Substitutions in a nanobody against a HicB family antitoxin

The target is a type II toxin-antitoxin system HicB family antitoxin from Leptolyngbyaceae, possibly a single domain of it: MTDTNYLPTSIRLAHRGYEASAVVDPTDGYLQGMVEGLEQDLLSFDGDDIAELAANFKTAVDEYLEDCAERGVEAEKPKISAPA

The starting nanobody, numbered sequentially along the chain, is: QVQLQESGGGLVQAGGSLRLSCAASGSIDSLYAIGWYRQAPGKQRELVAHSYSDGSLTYADSVKGRFTISRDNAKNTVYLQMNSLKPEDTAVYYCNALLRITRFWLRSYWGQGTQVTVSS

The predicted pose of the binder on its target:
Amino acid sequence: MTDTNYLPTSIRLAHRGYEASAVVDPTDGYLQGMVEGLEQDLLSFDGDDIAELAANFKTAVDEYLEDCAERGVEAEKPKISAPA
Amino acid sequence: QVQLQESGGGLVQAGGSLRLSCAASGSIDSLYAIGWYRQAPGKQRELVAHSYSDGSLTYADSVKGRFTISRDNAKNTVYLQMNSLKPEDTAVYYCNALLRITRFWLRSYWGQGTQVTVSS
């Protein structure tokens, strides 16, 4: 099933080897995004518009990588999606 | 570090009920969500229900109206009340917790699973 509570969107973001997609809340245009291809870790971010969403995406990836380095853990790499 | 222990699975006839429990131990101060997934043989693991820290709940369409998630924060325990069980509900049910590590970063933790078998 698709996201029936949100308008479909083709927002695709990429930064430092991570990719993300987003959905739009049809009631107020609020955007929510999540980094794709991770299983253990989830990186989520949001924004009131596309510019804020894209900036928060870049910040989320940058902070994730910095936090992993500070904690001494290897950042999870996205899996390459295979066609079904 | 979080550890999750499921219990309450078993064999039940169609139309029956079971109540699953998941006791969480360890550091759960940053709990964002806790709930249940299930995996039937030969199928992918699927979300059944989540309880979020803000009190909101989500359910898979296939279980709405039949299953109820609830939790007891004092006992760090989440429950899944399963009513009107069907053979297609047969699966291993896994407790899952999402902890917030940073403002953007969540980490997923899993229990070992409990078998639920619904006979026709």

Every structure and outcome here reflects how a computer model sees the interface, and none comes from an experiment.

1. The starting design is the first reference. What does F104W do in the binder's CDR3 loop? Result: It is expected to neither help nor hurt. F104 makes a backbone hydrogen bond with target S44 and rests against F45, T59, A60 and E63. Tryptophan keeps all of this, reaches target N56 and adds a hydrogen bond to E63. The extra contact brings no evident gain, so F104 stays.

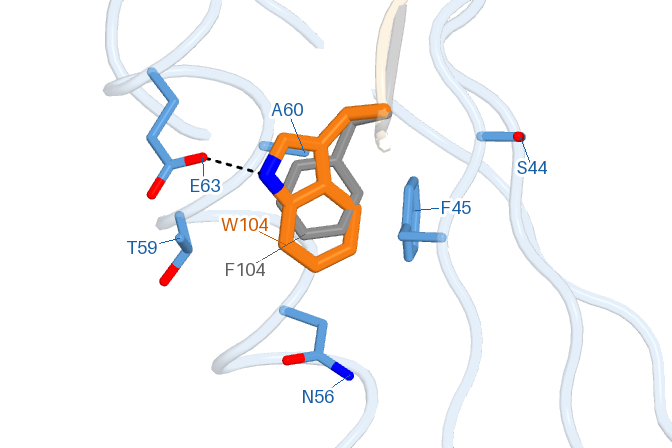
F104W near target S44, F45, A60 and E63, with the old side chain in gray, the new one in orange and target residues in blue. These views use one predicted model apiece and draw its polar contacts as dashes; the text goes by what most predictions agree on, which may be fewer bonds.

2. What follows from S108Q, further along CDR3? Result: This variant is predicted to stabilize the complex and becomes the reference. Like serine, glutamine lies against target Q40 and pairs with it backbone to backbone. It also hydrogen bonds to the backbone of E39, in the same target loop. The longer polar side chain probably reaches a partner that serine cannot.

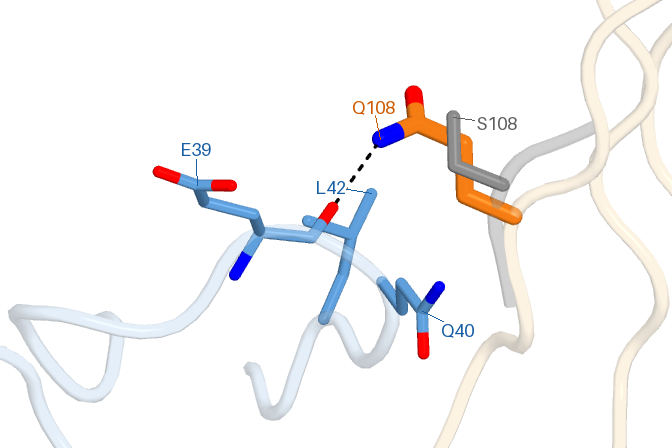
S108Q with target E39, Q40 and L42.

3. How does the binder fare with L106S and R107L together? Result: The pair is expected to hurt, and the reference stands. S106 retains the backbone hydrogen bond to L42, in a target strand. R107 lay against target Q40 and D41 and formed a salt bridge with D41, whereas the uncharged L107 only grazes them. Either the looser fit at 107 or the small polar side chain at 106 could be responsible.

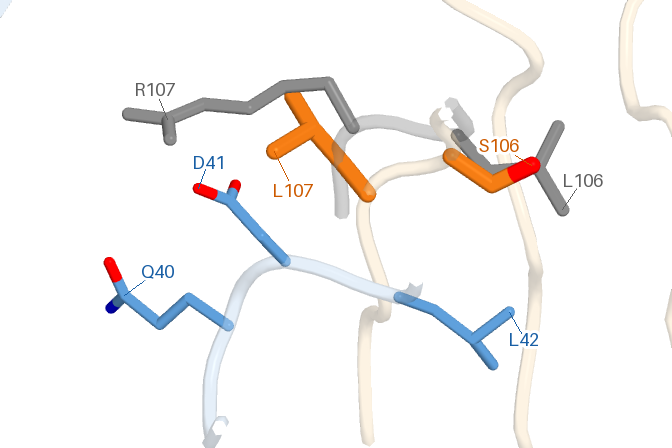
L106S and R107L with target Q40, D41 and L42.

4. What if the binder takes F104L and L106V? Result: The predicted stability of the complex is about the same, so neither is kept. L104 loses the backbone bond to target S44 and, of phenylalanine's neighbors, touches only A60. V106 keeps its backbone bond to target L42 and now nestles against that residue, as does binder Q108. Gains may offset losses, or the aromatic ring may simply matter little.

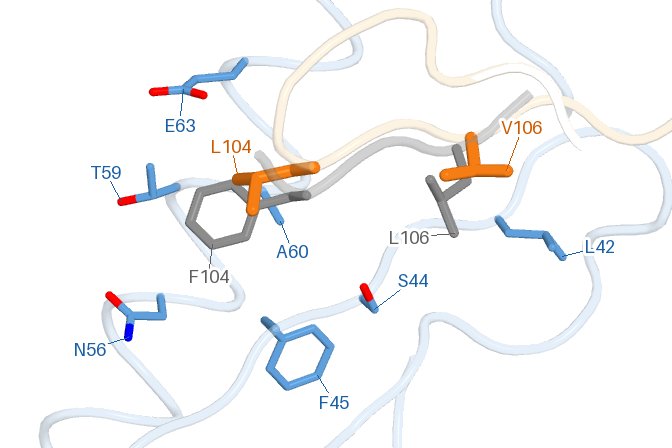
F104L and L106V with target L42, S44, F45, A60 and E63.

5. What is the effect of R107H alone? Result: No real change is expected, and the reference keeps R107. Histidine gives up the salt bridge with target D41 but hydrogen bonds to that residue and to the backbone of Q40, against which it still rests. A full positive charge therefore seems dispensable at this position.

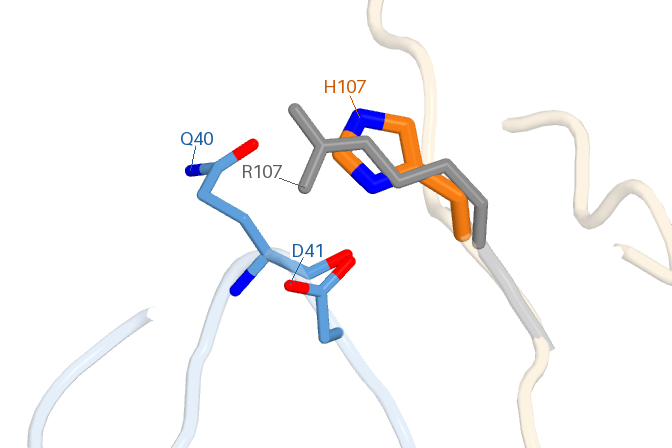
R107H with target Q40 and D41.

6. How do R103K and W105Y affect the complex? Result: They are predicted to destabilize it greatly and are dropped. R103 only brushes target T59 and E63 in this reference, and K103 finds no lasting partner. W105 hydrogen bonds to target D41 and spans strand residues D41 and L43 and helix residues Y64, D67, C68 and R71. Tyrosine loses C68 and R71 and bonds to D67 instead of D41. Among other shifts, binder R107 loses its salt bridge and Q108 its packing against target Q40. The redirected hydrogen bond may unsettle the loop, though neither substitution is tested alone.

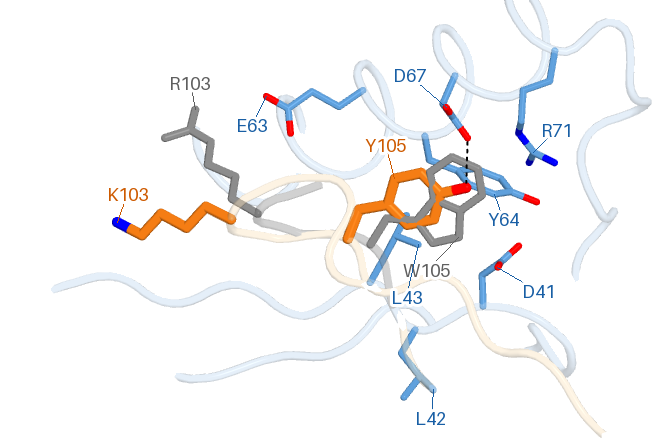
W105Y and R103K with target D41, L43, E63, Y64, D67 and R71.

7. What does F104W do now that the reference carries Q108? Result: Once again it is expected to make little difference. Tryptophan preserves the backbone bond to target S44 and phenylalanine's other contacts, adding a touch on N56 and a hydrogen bond to E63. In both backgrounds, a larger ring appears to buy nothing, and F104 remains.

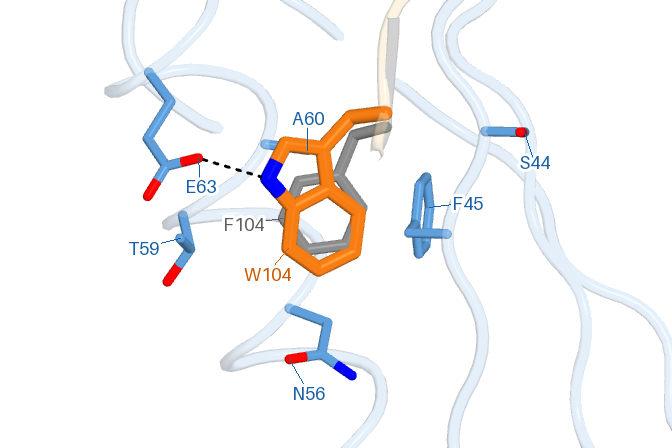
F104W with target S44, F45, N56, T59, A60 and E63.

8. What happens with R103N? Result: The complex is predicted to be about as stable as before, and the substitution is not adopted. Arginine's contact with target T59 and E63 is marginal, and the shorter, neutral asparagine has no persistent contact at all. This suggests that R103 contributes little directly.

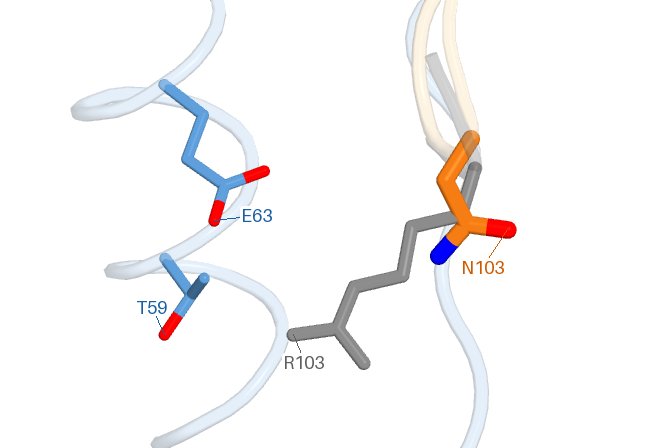
R103N with target T59 and E63.

9. What comes of combining I101R and W105H? Result: Together they are expected to help, and this variant is the new reference. I101 hardly reaches target R71, while R101 lies against it, although this brings positive charges close together. H105 keeps the hydrogen bond to target D41 and the packing with D41, L43 and Y64, but lets go of D67, C68 and R71. Binder T102 settles against target E63 and D67, and F104 trades contact with E63 for packing against S44. A smaller ring that still bonds to D41 may let the loop sit better, but the credit belongs to the pair.

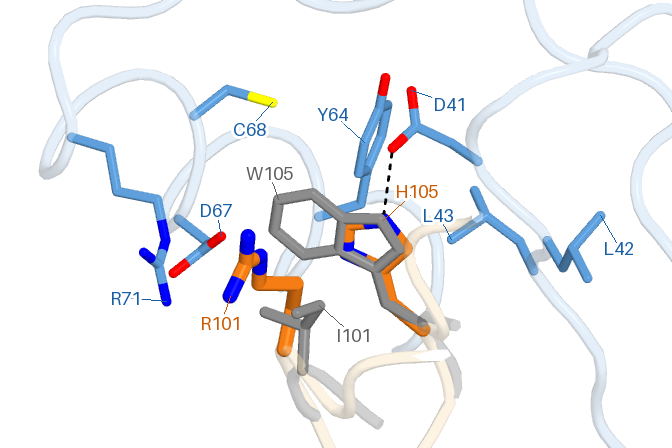
W105H and I101R with target D41, L43, Y64, D67 and R71.

10. How does the design respond to R101P and R103L? Result: A large destabilization is predicted, so both arginines stay. In the reference, R101 lies against target R71 and R103 skims E63. The variant cannot be placed reliably on the target, leaving no new contacts to interpret. Proline restricts the backbone and could distort CDR3, and the pair also removes positive charge facing an acidic target, but both explanations are conjecture.

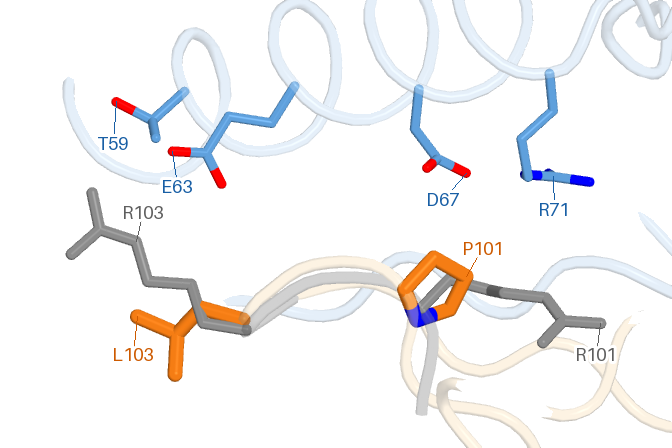
R101P and R103L with target T59, E63, D67 and R71.

11. What about R103V with L106H? Result: This combination is expected to hurt badly and is set aside. V103 has only a faint contact with target S44, replacing an equally faint one with E63, and H106 keeps the backbone bond to L42. Binder L98 gains contact with target L42, while T102 comes away from E63 and D67. Histidine may be a poor neighbor for the nonpolar L42, or valine may reshape the loop. These modest contact changes do not explain so large a loss.

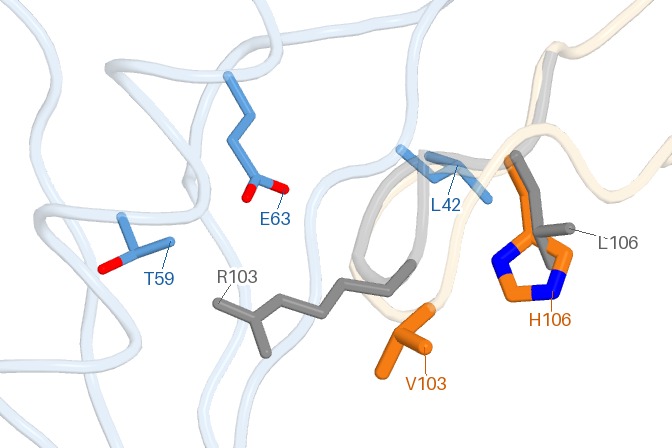
L106H and R103V with target L42, T59 and E63.

12. Where do F104T and R107V leave the design? Result: The pair is predicted to stabilize the complex, and both enter the reference. T104 holds the backbone bond to target S44 and the contact with A60, shedding the ring's packing against S44, F45, N56 and T59. V107 rests on target Q40 but loses D41 and the salt bridge. Binder T102 also leaves target E63 and D67. A shrinking set of contacts cannot itself explain the gain. Threonine and valine both branch at the beta carbon and favor extended backbones, so they may help CDR3 pair with the target strand.

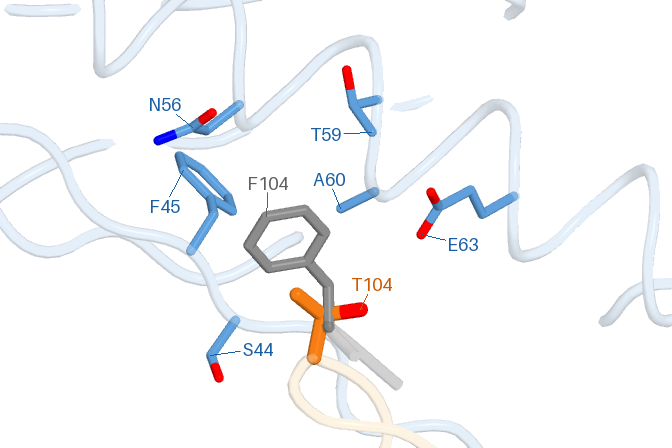
F104T with target S44, F45, N56, T59, A60 and E63.

13. What does T104Q change? Result: It is expected to be roughly neutral, and T104 is retained. Glutamine keeps the backbone bond to target S44 and the contact with A60, adding a hydrogen bond to the backbone of N56. As with tryptophan, an extra bond from this position goes unrewarded. Because glutamine is not beta-branched, such branching is evidently not required here.

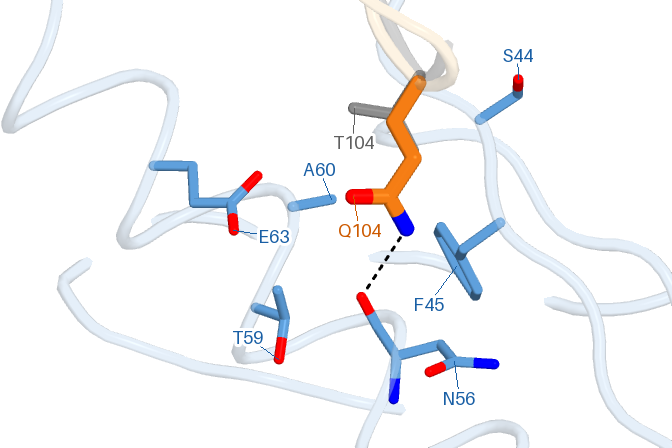
T104Q with target S44, N56 and A60.

14. What is the effect of pairing L106V with V107H? Result: The prediction is a sharply destabilized complex, so the reference is unchanged. V106 keeps the backbone bond to target L42 and adds packing against it. H107 still rests on target Q40 and gains a hydrogen bond to D41. These contacts do not account for the loss. Each residue appeared in an earlier neutral variant, so their effect seems to depend on each other or on the rest of the loop.

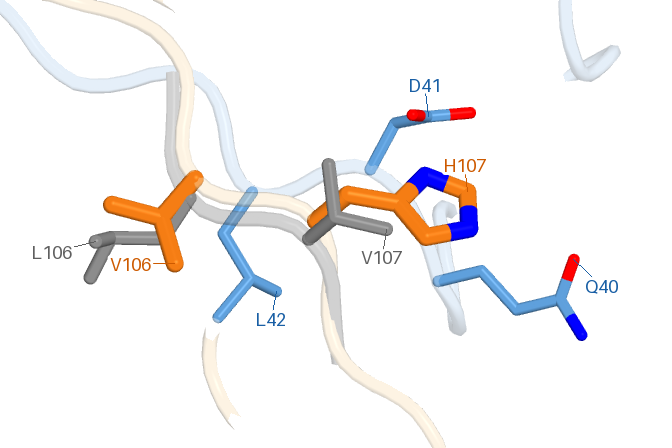
L106V and V107H with target Q40, D41 and L42.

15. How do R101H and H105M fare? Result: They are expected to hurt severely, and neither is carried forward. In the current reference, R101 forms a salt bridge with target D67 while lying against R71, and H105 hydrogen bonds to D41 beside L43 and Y64. The variant has no trustworthy modelled position on the target. Histidine is shorter than arginine and mostly neutral, and methionine lacks a hydrogen bond donor in its side chain, so both polar links are plausibly lost.

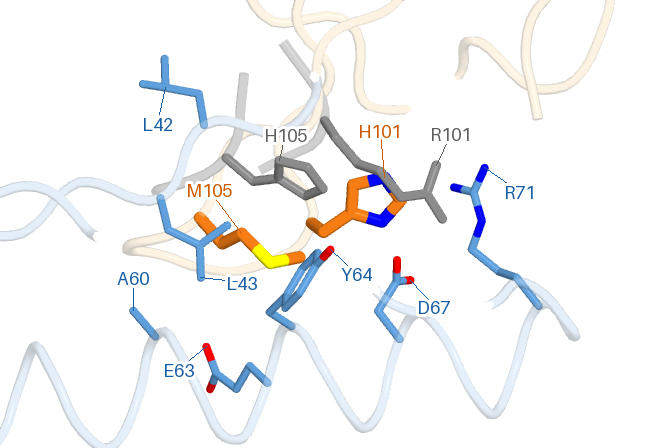
H105M and R101H with target L43, Y64, D67 and R71.

16. What happens when T104S accompanies L106T? Result: Destabilization is predicted, and the reference stays as it is. S104 still bonds to the backbone of target S44 and touches A60, and T106 still bonds to the backbone of L42. With the contacts unchanged, the cause is unclear. Serine may leave the loop more flexible, or a polar group at 106 may suit the surroundings of target L42 less well than leucine does.

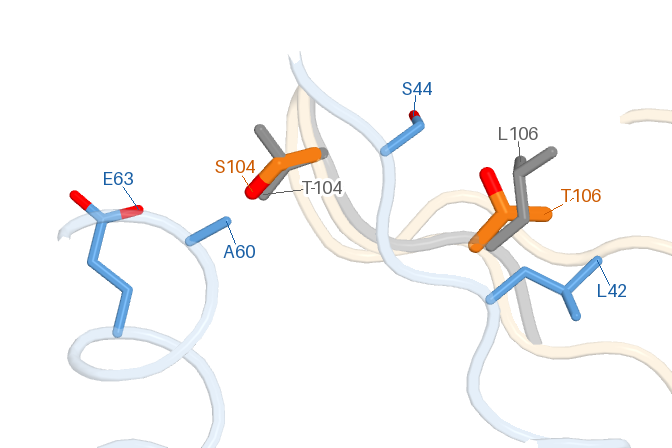
T104S and L106T with target L42, S44 and A60.

17. What do L98R and L106G do together? Result: This pair is expected to hurt greatly and is not kept. In the reference, binder L98 lightly touches target L42 and L106 pairs with its backbone. The variant's placement is too uncertain to assign contacts. Glycine could loosen the paired segment, and arginine would bring a charge near a nonpolar residue, but their effects cannot be separated.

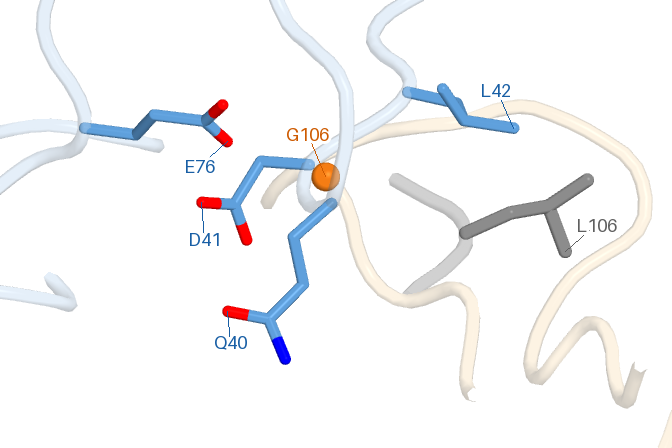
L106G, with the variant overlaid on the reference's pose, near target Q40, D41, L42 and E76.

The best design is variant 12, which carries I101R, F104T, W105H, R107V and S108Q. It has a confidently modelled interface and is predicted to form a far more stable complex than the starting nanobody.

Its sequence is: QVQLQESGGGLVQAGGSLRLSCAASGSIDSLYAIGWYRQAPGKQRELVAHSYSDGSLTYADSVKGRFTISRDNAKNTVYLQMNSLKPEDTAVYYCNALLRRTRTHLVQYWGQGTQVTVSS

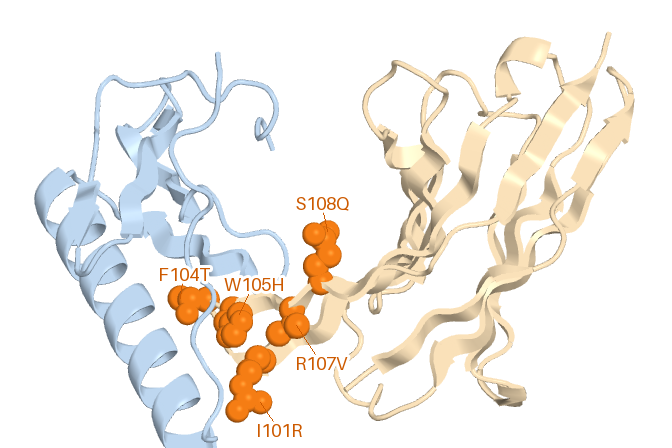
The whole final complex, with the target in pale blue, the binder in pale orange and side chains that differ from the start as orange spheres.

The predictions favor a CDR3 that runs alongside the target's strand and adjoining loop, with backbone hydrogen bonds from binder positions 104, 106 and 108 to target S44, L42 and Q40. At 108 they favor glutamine, which also reaches the backbone of target E39 and is the only substitution predicted to help on its own. At 105 they favor a ring that hydrogen bonds to target D41 while fitting against L43 and Y64. Histidine serves here in combination with R101, whose long, positive side chain can reach D67 on the target helix despite the nearby R71.

Leucine is the safest choice at 106, where every variant with a polar residue or glycine fares worse, though always alongside another substitution. Position 104 needs no aromatic bulk, and threonine or glutamine against target A60 is enough. At 107, valine resting on target Q40 suits the final loop without a salt bridge.

The predictions argue against proline or histidine at 101, tyrosine or methionine at 105, and arginine at 98, although these too are seen only in pairs. They also caution against adding contacts for their own sake, and against assuming that substitutions tolerated separately, such as valine at 106 and histidine at 107, will be tolerated together in a changed loop.